Designing a minibinder against the bacterial protein RhiA

The target, RhiA: MSSYSLSVLNSSGGAANVAIYQTYPNLISGLPLVWLLQTINDGNTNTYNWTIDWALNWGTSAQPIAPGVQWSSGGPMQNMNPTASGGNNAMGVTYSNGQFQTQPPAFNNASVASGSMLVTTDATFTVAQSKAMSLAVYMNSLPAFAMQGKPNGNFLFDTHPTYWICTTDSKQGVAVSGTYVSSPTQFSFADGVTSLKFELNETLQFVPVS

The starting binder, 65 residues long: SAEQIVRDALRYAYREGVDLNDSDLFDQLVFYLYIHFGGDDDAEWERFKAAAKVLLAEVIPEENQ

Here is the predicted structure of the unmutated complex.
């Protein structure tokens, strides 16, 4: 199980709400959610730690997923192991008894490529009903990205997100535009690297620290 | 706006090498436009297919269309 960390020194002159979020370029009908979030006081260094543990869920929002909209889980998340032989990599979502439900729980789907996860939806609900429902991929047991729900849908998630750091006034689980957040900075871990350091400077830019 | 958000998502996808001619991506785009702009007008999917084609043409440089 891989563990990663990112440290941020806040040298901006004021307190900052600093978030890590993920983008998936092929998922154009969804948005990142504020994933890891801390308030960092001026002069302080805070550390974000995570493990790459995958899960899937359905959830709800007051309107179709858009920046500023809070996504909330609909039920218990479904743990996935999409890179393991025989690991669970798929789940269904249905509407019955007045609410959305997982159906069946996580299962192994041999047609889904290793390293990918699939959510399917069925014909038990309408487009109008789906406006308030979206499908999320989780990492480190926290929701990271949400796709707008639809009936009769297939939602394919891969295990290769792009990581970003930003400042934000949004809370954890709120959808954001990856382009229009404040100070968006992409980062990645080179082979063998599991820890990175940034400084948030007085112009609110995240600068790598060696 | 929802239109600008999806335009930016398409530009990002293009920059990252995503195949914008993929049919699953096209279906994502059509549904996104419908859910955000369709209101109570639920019978006119061809209008949103046409709008999706326009957006894709705006994002893909002419030399690659």
């Amino acid at each position: 199980m891989s563990s990663y960390s990112l440290s941020v020194l806040n040298s901006s002159g004021g307190a900052a709400n600093v978030a890590i979020y993920q983008t998936y370029p092929n998922l154009i009908s969804g948005l990142p959610l504020v994933w890891l979030l801390q308030t960092i006081n001026d002069g302080n260094t805070n550390t974000y730690n995570w493990t790459i543990d995958w899960a899937l869920n359905w959830g709800t929002s007051a309107q179709p997923i858009a920046p500023g909209v809070q996504w909330s889980s609909g039920g218990p998340m479904q743990n996935m192991n999409p890179t393991a032989s025989g690991g669970n990599n798929a789940m269904g979502v249905t509407y019955s008894n007045g609410q959305f439900q997982t159906q069946p729980p996580a299962f192994n789907n041999a047609s889904v490529a290793s390293g990918s996860m699939l959510v399917t939806t069925d014909a038990t609900f309408t487009v109008a009903q789906s406006k308030a429902m979206s499908l999320a991929v989780y990492m480190n047991s926290l929701p990271a990205f949400a796709m707008q729900g639809k009936p009769n849908g297939n939602f394919l998630f891969d295990t290769h997100p792009t990581y970003w750091i930003c400042t934000t006034d949004s809370k954890q689980g709120v959808a954001v535009s990856g382009t229009y957040v404040s100070s968006p900075t992409q980062f990645s871990f080179a082979d063998g690297v599991t820890s990175l350091k940034f400084e948030l400077n007085e112009t609110l830019q995240f600068v790598p620290v060696s | 706006s929802a239109e600008q958000i999806v335009r930016d998502a398409l530009r990002y996808a293009y920059r990252e090498g995503v195949d914008l001619n993929d049919s699953d991506l096209f279906d994502q785009l059509v549904f996104y436009l419908y859910i955000h702009f369709g209101g109570d007008d639920d019978a006119e999917w061809e209008r949103f297919k046409a709008a999706a084609k326009v957006l894709l043409a705006e994002v893909i440089p002419e030399e690659n269309q």

The binder initially meets the target through its first two helices. Helix 1 lies against target T23, P25, I28, P67, W164 and Y180, while helix 2 runs from the target loop at I28 and S29 toward P64, V127, K131 and Q148 to K150. All structures and binding outcomes here are computed predictions, not measurements. Each candidate is made from, and compared with, the best design so far, called the reference.

1. The first candidate carries A13V and F31V. Binder A13, in helix 1, grazes target P25 and I28, and F31, in helix 2, rests on target V127, G149 and K150. The pair is predicted to weaken binding greatly. No reliable pose emerges; a short, branched valine may fail to cover the surface under the ring, though either substitution could be responsible.

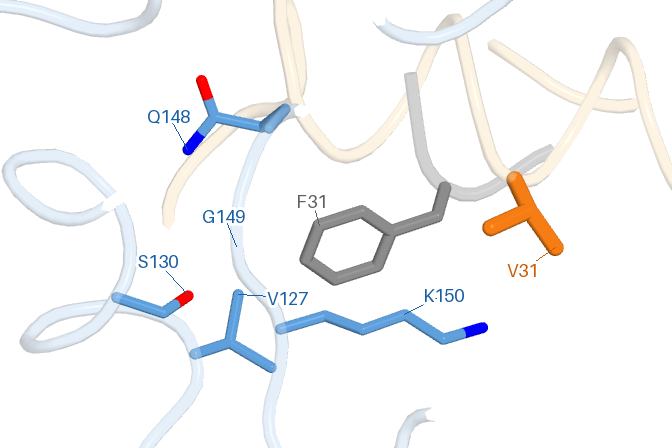
F31V overlaid on the reference pose near target V127, G149 and K150, with the old side chain gray, the new one orange and target residues blue. Dashes in these pictures mark polar contacts in a single prediction; the text counts only contacts that most of the models share.

2. L29R and F31Y alter helix 2, where L29 touches target I28 and F31 lies against target V127, G149 and K150. Predicted binding weakens sharply, and the binder cannot be placed with confidence. A charged arginine plausibly suits the nonpolar I28 poorly, but its effect is not isolated.

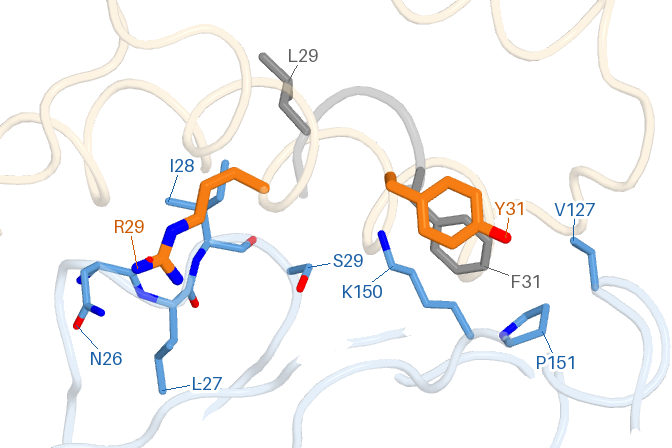
L29R and F31Y overlaid on the reference pose near target I28, V127 and K150.

3. Y12F and L25F come next. Binder Y12 hydrogen-bonds to target T23 and touches P25 and W164, while binder L25 meets target I28. The substitutions are predicted to weaken binding greatly. F12 keeps its packing but lacks the hydroxyl for the bond, F25 adds contact with target N26, and binder Q4 and D8 lose their bonds to target Y180. Looser anchoring of helix 1 is a likely cause.

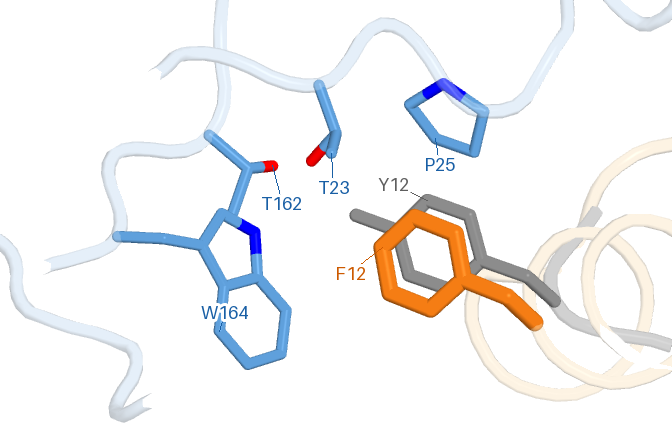
Y12F beside target T23, P25 and W164.

4. This candidate combines Q28N and F31L. Binder Q28 hydrogen-bonds to the target backbone at N26, I28 and S29, and F31 covers the target's V127 patch. Much weaker binding is predicted, with no dependable pose. The shorter amide may fall short of the loop, or leucine may be a poor stand-in for a flat ring.

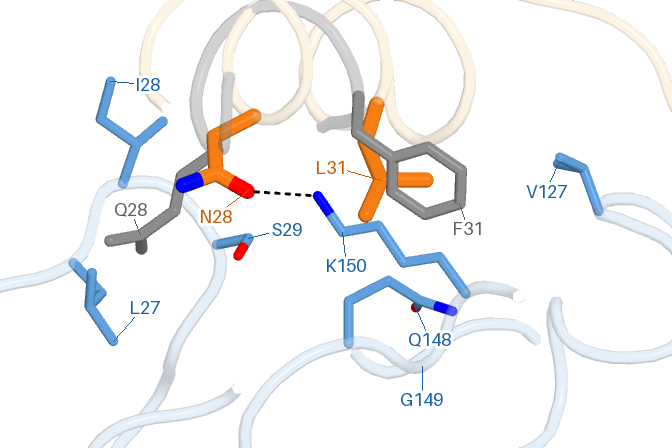
Q28N and F31L with target I28, S29, V127 and K150.

5. Q28N is now paired with F31Y, changing the same contacts with the target's I28 loop and V127 patch. This combination is predicted to strengthen binding greatly and becomes the reference. The pose shifts: Y31 hydrogen-bonds to target S130 and sits against V127, Q148, K150 and P151. Binder N28 meets target M147, F155 and the N154 backbone, binder D24 also bonds to N154, and helix 1 gives up its bonds to target Y180. Only position 31 differs from candidate 4, so tyrosine is favored over leucine here, probably because it offers both a ring and a hydroxyl.

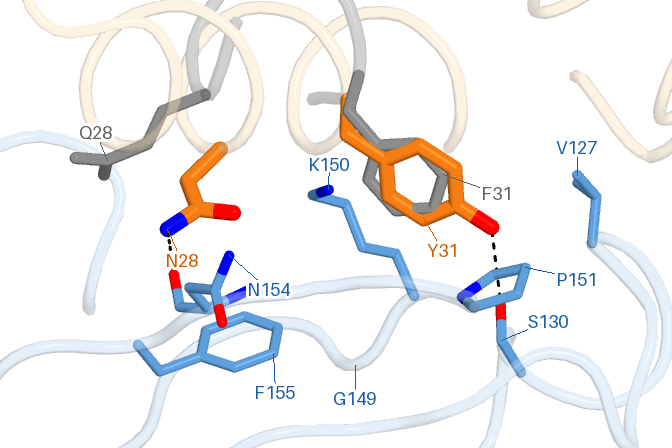
Q28N and F31Y with target V127, S130, N154 and F155.

6. The substitutions are Y31F, H36Q, A57E and I60M. Binder Y31 bonds to target S130, and H36 touches target P64 and bonds to the I65 backbone; A57 and I60, in helix 3, make no lasting contact. Together they are predicted to weaken binding. F31 loses S130 and P151, while Q36 keeps the backbone bond but leaves P64. The missing hydroxyl is a reasonable suspect, though the other changes may contribute.

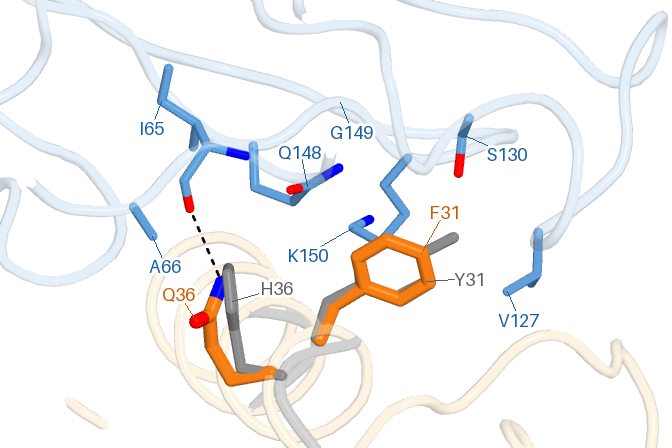
Y31F and H36Q with target I65, V127 and S130.

7. G17Y and L25H change the edge of the interface, where the binder's loop residue G17 brushes target N26, and L25 lightly meets target N26 and L27. A large weakening of binding is predicted, without a reliable pose. Such faint contacts do not explain it; the loop may need glycine's flexibility, or histidine may disturb the binder's own packing.

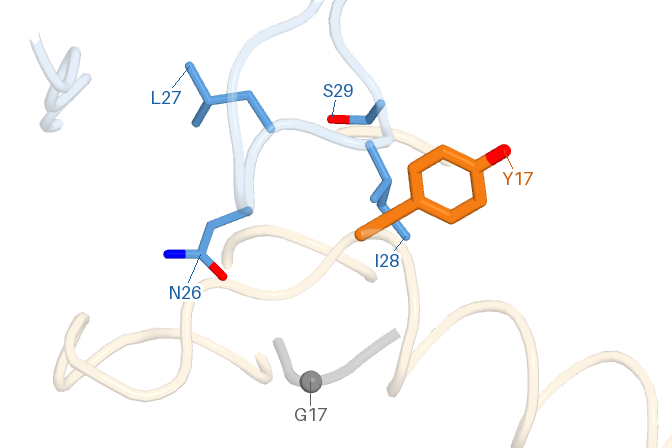
G17Y overlaid on the reference pose near target N26 to S29.

8. D40S and D42E lie around the start of helix 3. Binder D40 touches target A128 and K131, while D42 sits against target T126 and V127 and bonds to the V127 backbone. These substitutions are predicted to weaken binding greatly. Neither new residue holds a contact, and binder D24 loses its bond to target N154. Serine may forfeit attraction to the lysine, and glutamate may be too long for the backbone bond.

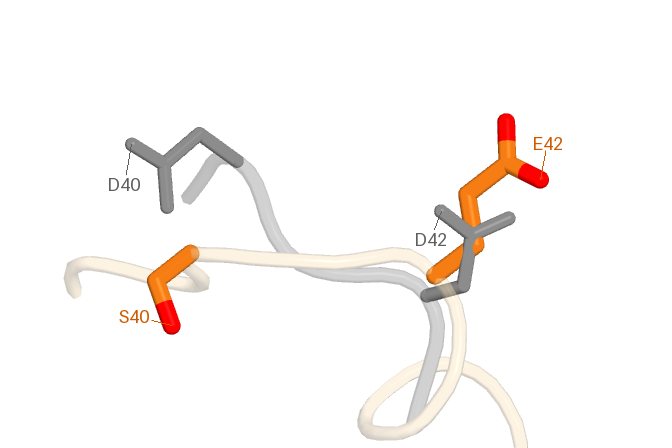
D40S and D42E, with the reference binder overlaid on the candidate's pose.

9. This candidate carries D27S, N28Q, H36Q and P61A. Binder D27 grazes target K150, N28 meets target M147, N154 and F155, H36 meets target P64 and I65, and P61 has no stable contact. The set is predicted to strengthen binding, and all four pass into the new reference. S27 and Q28 keep their predecessors' contacts, Q36 retains only the I65 backbone bond, and binder Y34 gains contact with target V127. These modest differences do not single out a cause.

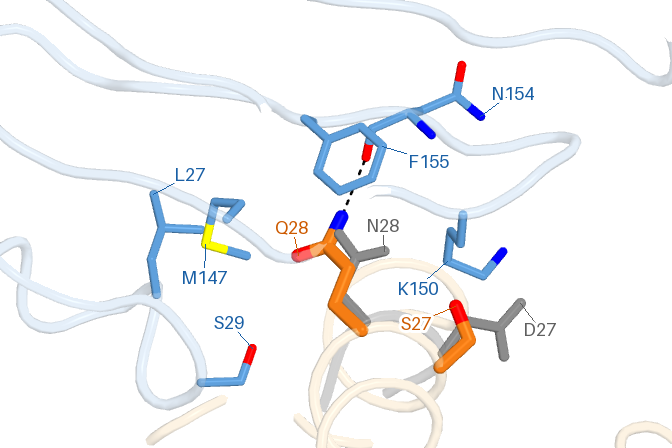
D27S and N28Q with target M147, K150, N154 and F155.

10. Y31F is combined with I35Y. Binder Y31 bonds to target S130, and I35, a helical turn away, fits against target P64, K131 and Q148. Binding is predicted to weaken greatly. F31 loses the S130 bond, while Y35 bonds to S130 and the target backbone at V127 and K131. However, binder G38, G39 and D40 lose their hold on K131, suggesting that the larger ring gains its bonds at this loop's expense.

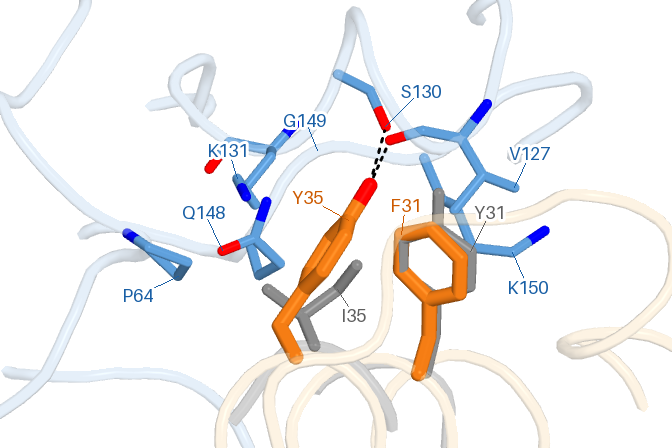
Y31F and I35Y with target P64, V127, S130 and K131.

11. Of I5T, Q28N, F37L and E46L, only Q28N alters a steady contact, that with target M147, N154 and F155. Predicted binding is essentially unchanged, so the reference stays. N28 keeps those partners and adds a bond to target K150, while binder G38 loses its bond to target K131. The gain and loss may offset each other.

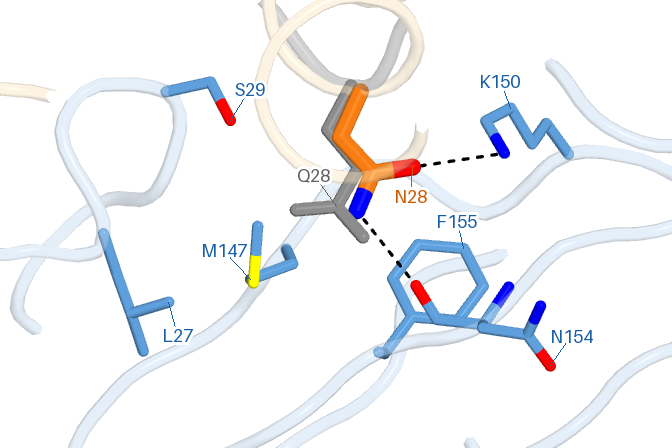
Q28N with target M147, K150, N154 and F155.

12. Y31V and G38D replace the ring that bonds to target S130 and a loop glycine whose backbone bonds to target K131. The pair is predicted to weaken binding. V31 reaches only target V127 and K150, and D38 scarcely meets K131 despite their opposite charges. Reduced coverage at position 31 and a changed loop shape could both contribute.

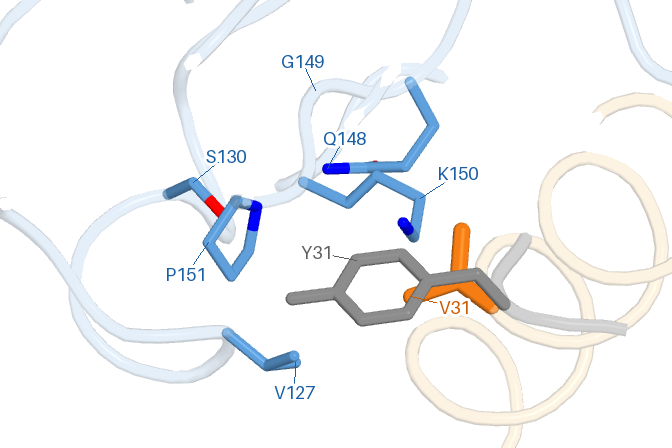
Y31V with target V127, S130 and K150.

13. D40Y and W45A change a loop aspartate touching target A128 and K131 and a helix 3 tryptophan resting on target V127. The prediction is a severe weakening of binding, with no trustworthy pose. Tyrosine may crowd the loop, while alanine removes a large nonpolar surface that may support both interface and fold.

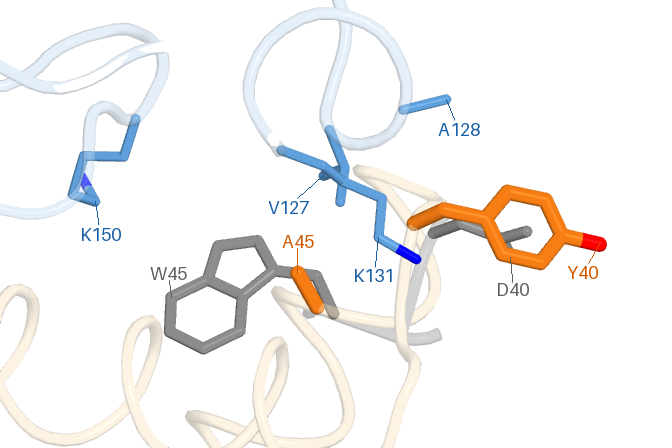
D40Y and W45A overlaid on the reference pose near target V127, A128 and K131.

14. Q28N and F37L are tried as a pair. Binder Q28 meets target M147, N154 and F155, whereas F37 has no persistent contact. Predicted binding stays about level, and the reference is kept. Binder N28 and S27 both bond to target K150, while G38 loses its bond to target K131. As in candidate 11, either amide seems to serve at position 28.

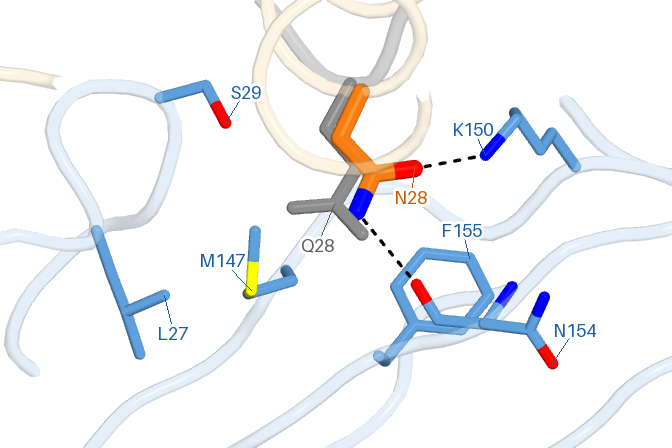
Q28N beside target K150, N154 and F155.

15. Q28Y and I35L replace the amide bonded to the target's N154 backbone and the isoleucine against target P64, K131 and Q148. They are predicted to weaken binding greatly, leaving no credible pose. Tyrosine may be too bulky at position 28, or leucine's different branching may fit poorly at 35.

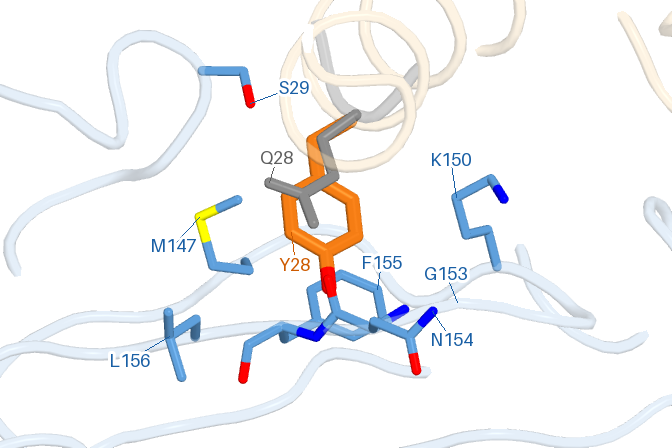
Q28Y overlaid on the reference pose near target M147, N154 and F155.

The best design is candidate 9, which differs from the start by D27S, F31Y, H36Q and P61A and is predicted to bind much more strongly.

Its sequence: SAEQIVRDALRYAYREGVDLNDSDLFSQLVYYLYIQFGGDDDAEWERFKAAAKVLLAEVIAEENQ

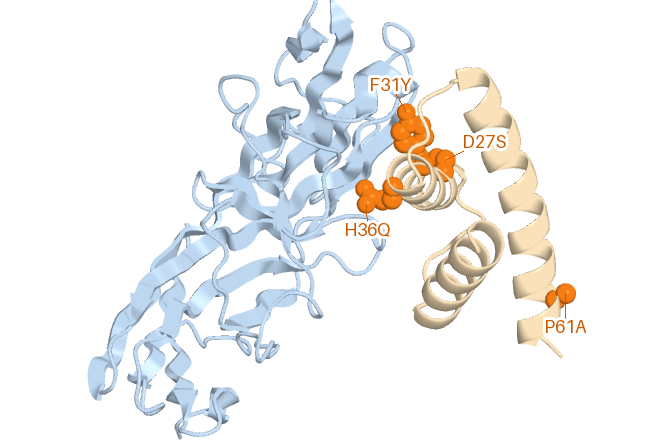
The final complex, with the target pale blue, the binder pale orange and side chains that differ from the start as orange spheres.

The predictions favor an interface centered on binder helix 2. Position 31 prefers tyrosine, with its ring against target V127 and K150 and its hydroxyl available to S130. Position 28 takes glutamine or asparagine against target M147, N154 and F155, supported by binder D24. Nonpolar L29 and I35 cover target I28 and P64 respectively, and Q36 bonds to the target's I65 backbone. Beyond the helix, the favored design keeps glycines at 38 and 39, short acidic side chains at 40 and 42, and tryptophan at 45, all gathered around target T126 to K131.

The predictions argue against removing the hydroxyl or ring at 31, placing arginine at 29 or tyrosine at 28 or 35, and disturbing the loop that holds target K131. Because these substitutions were all tried alongside others, each caution is an inference.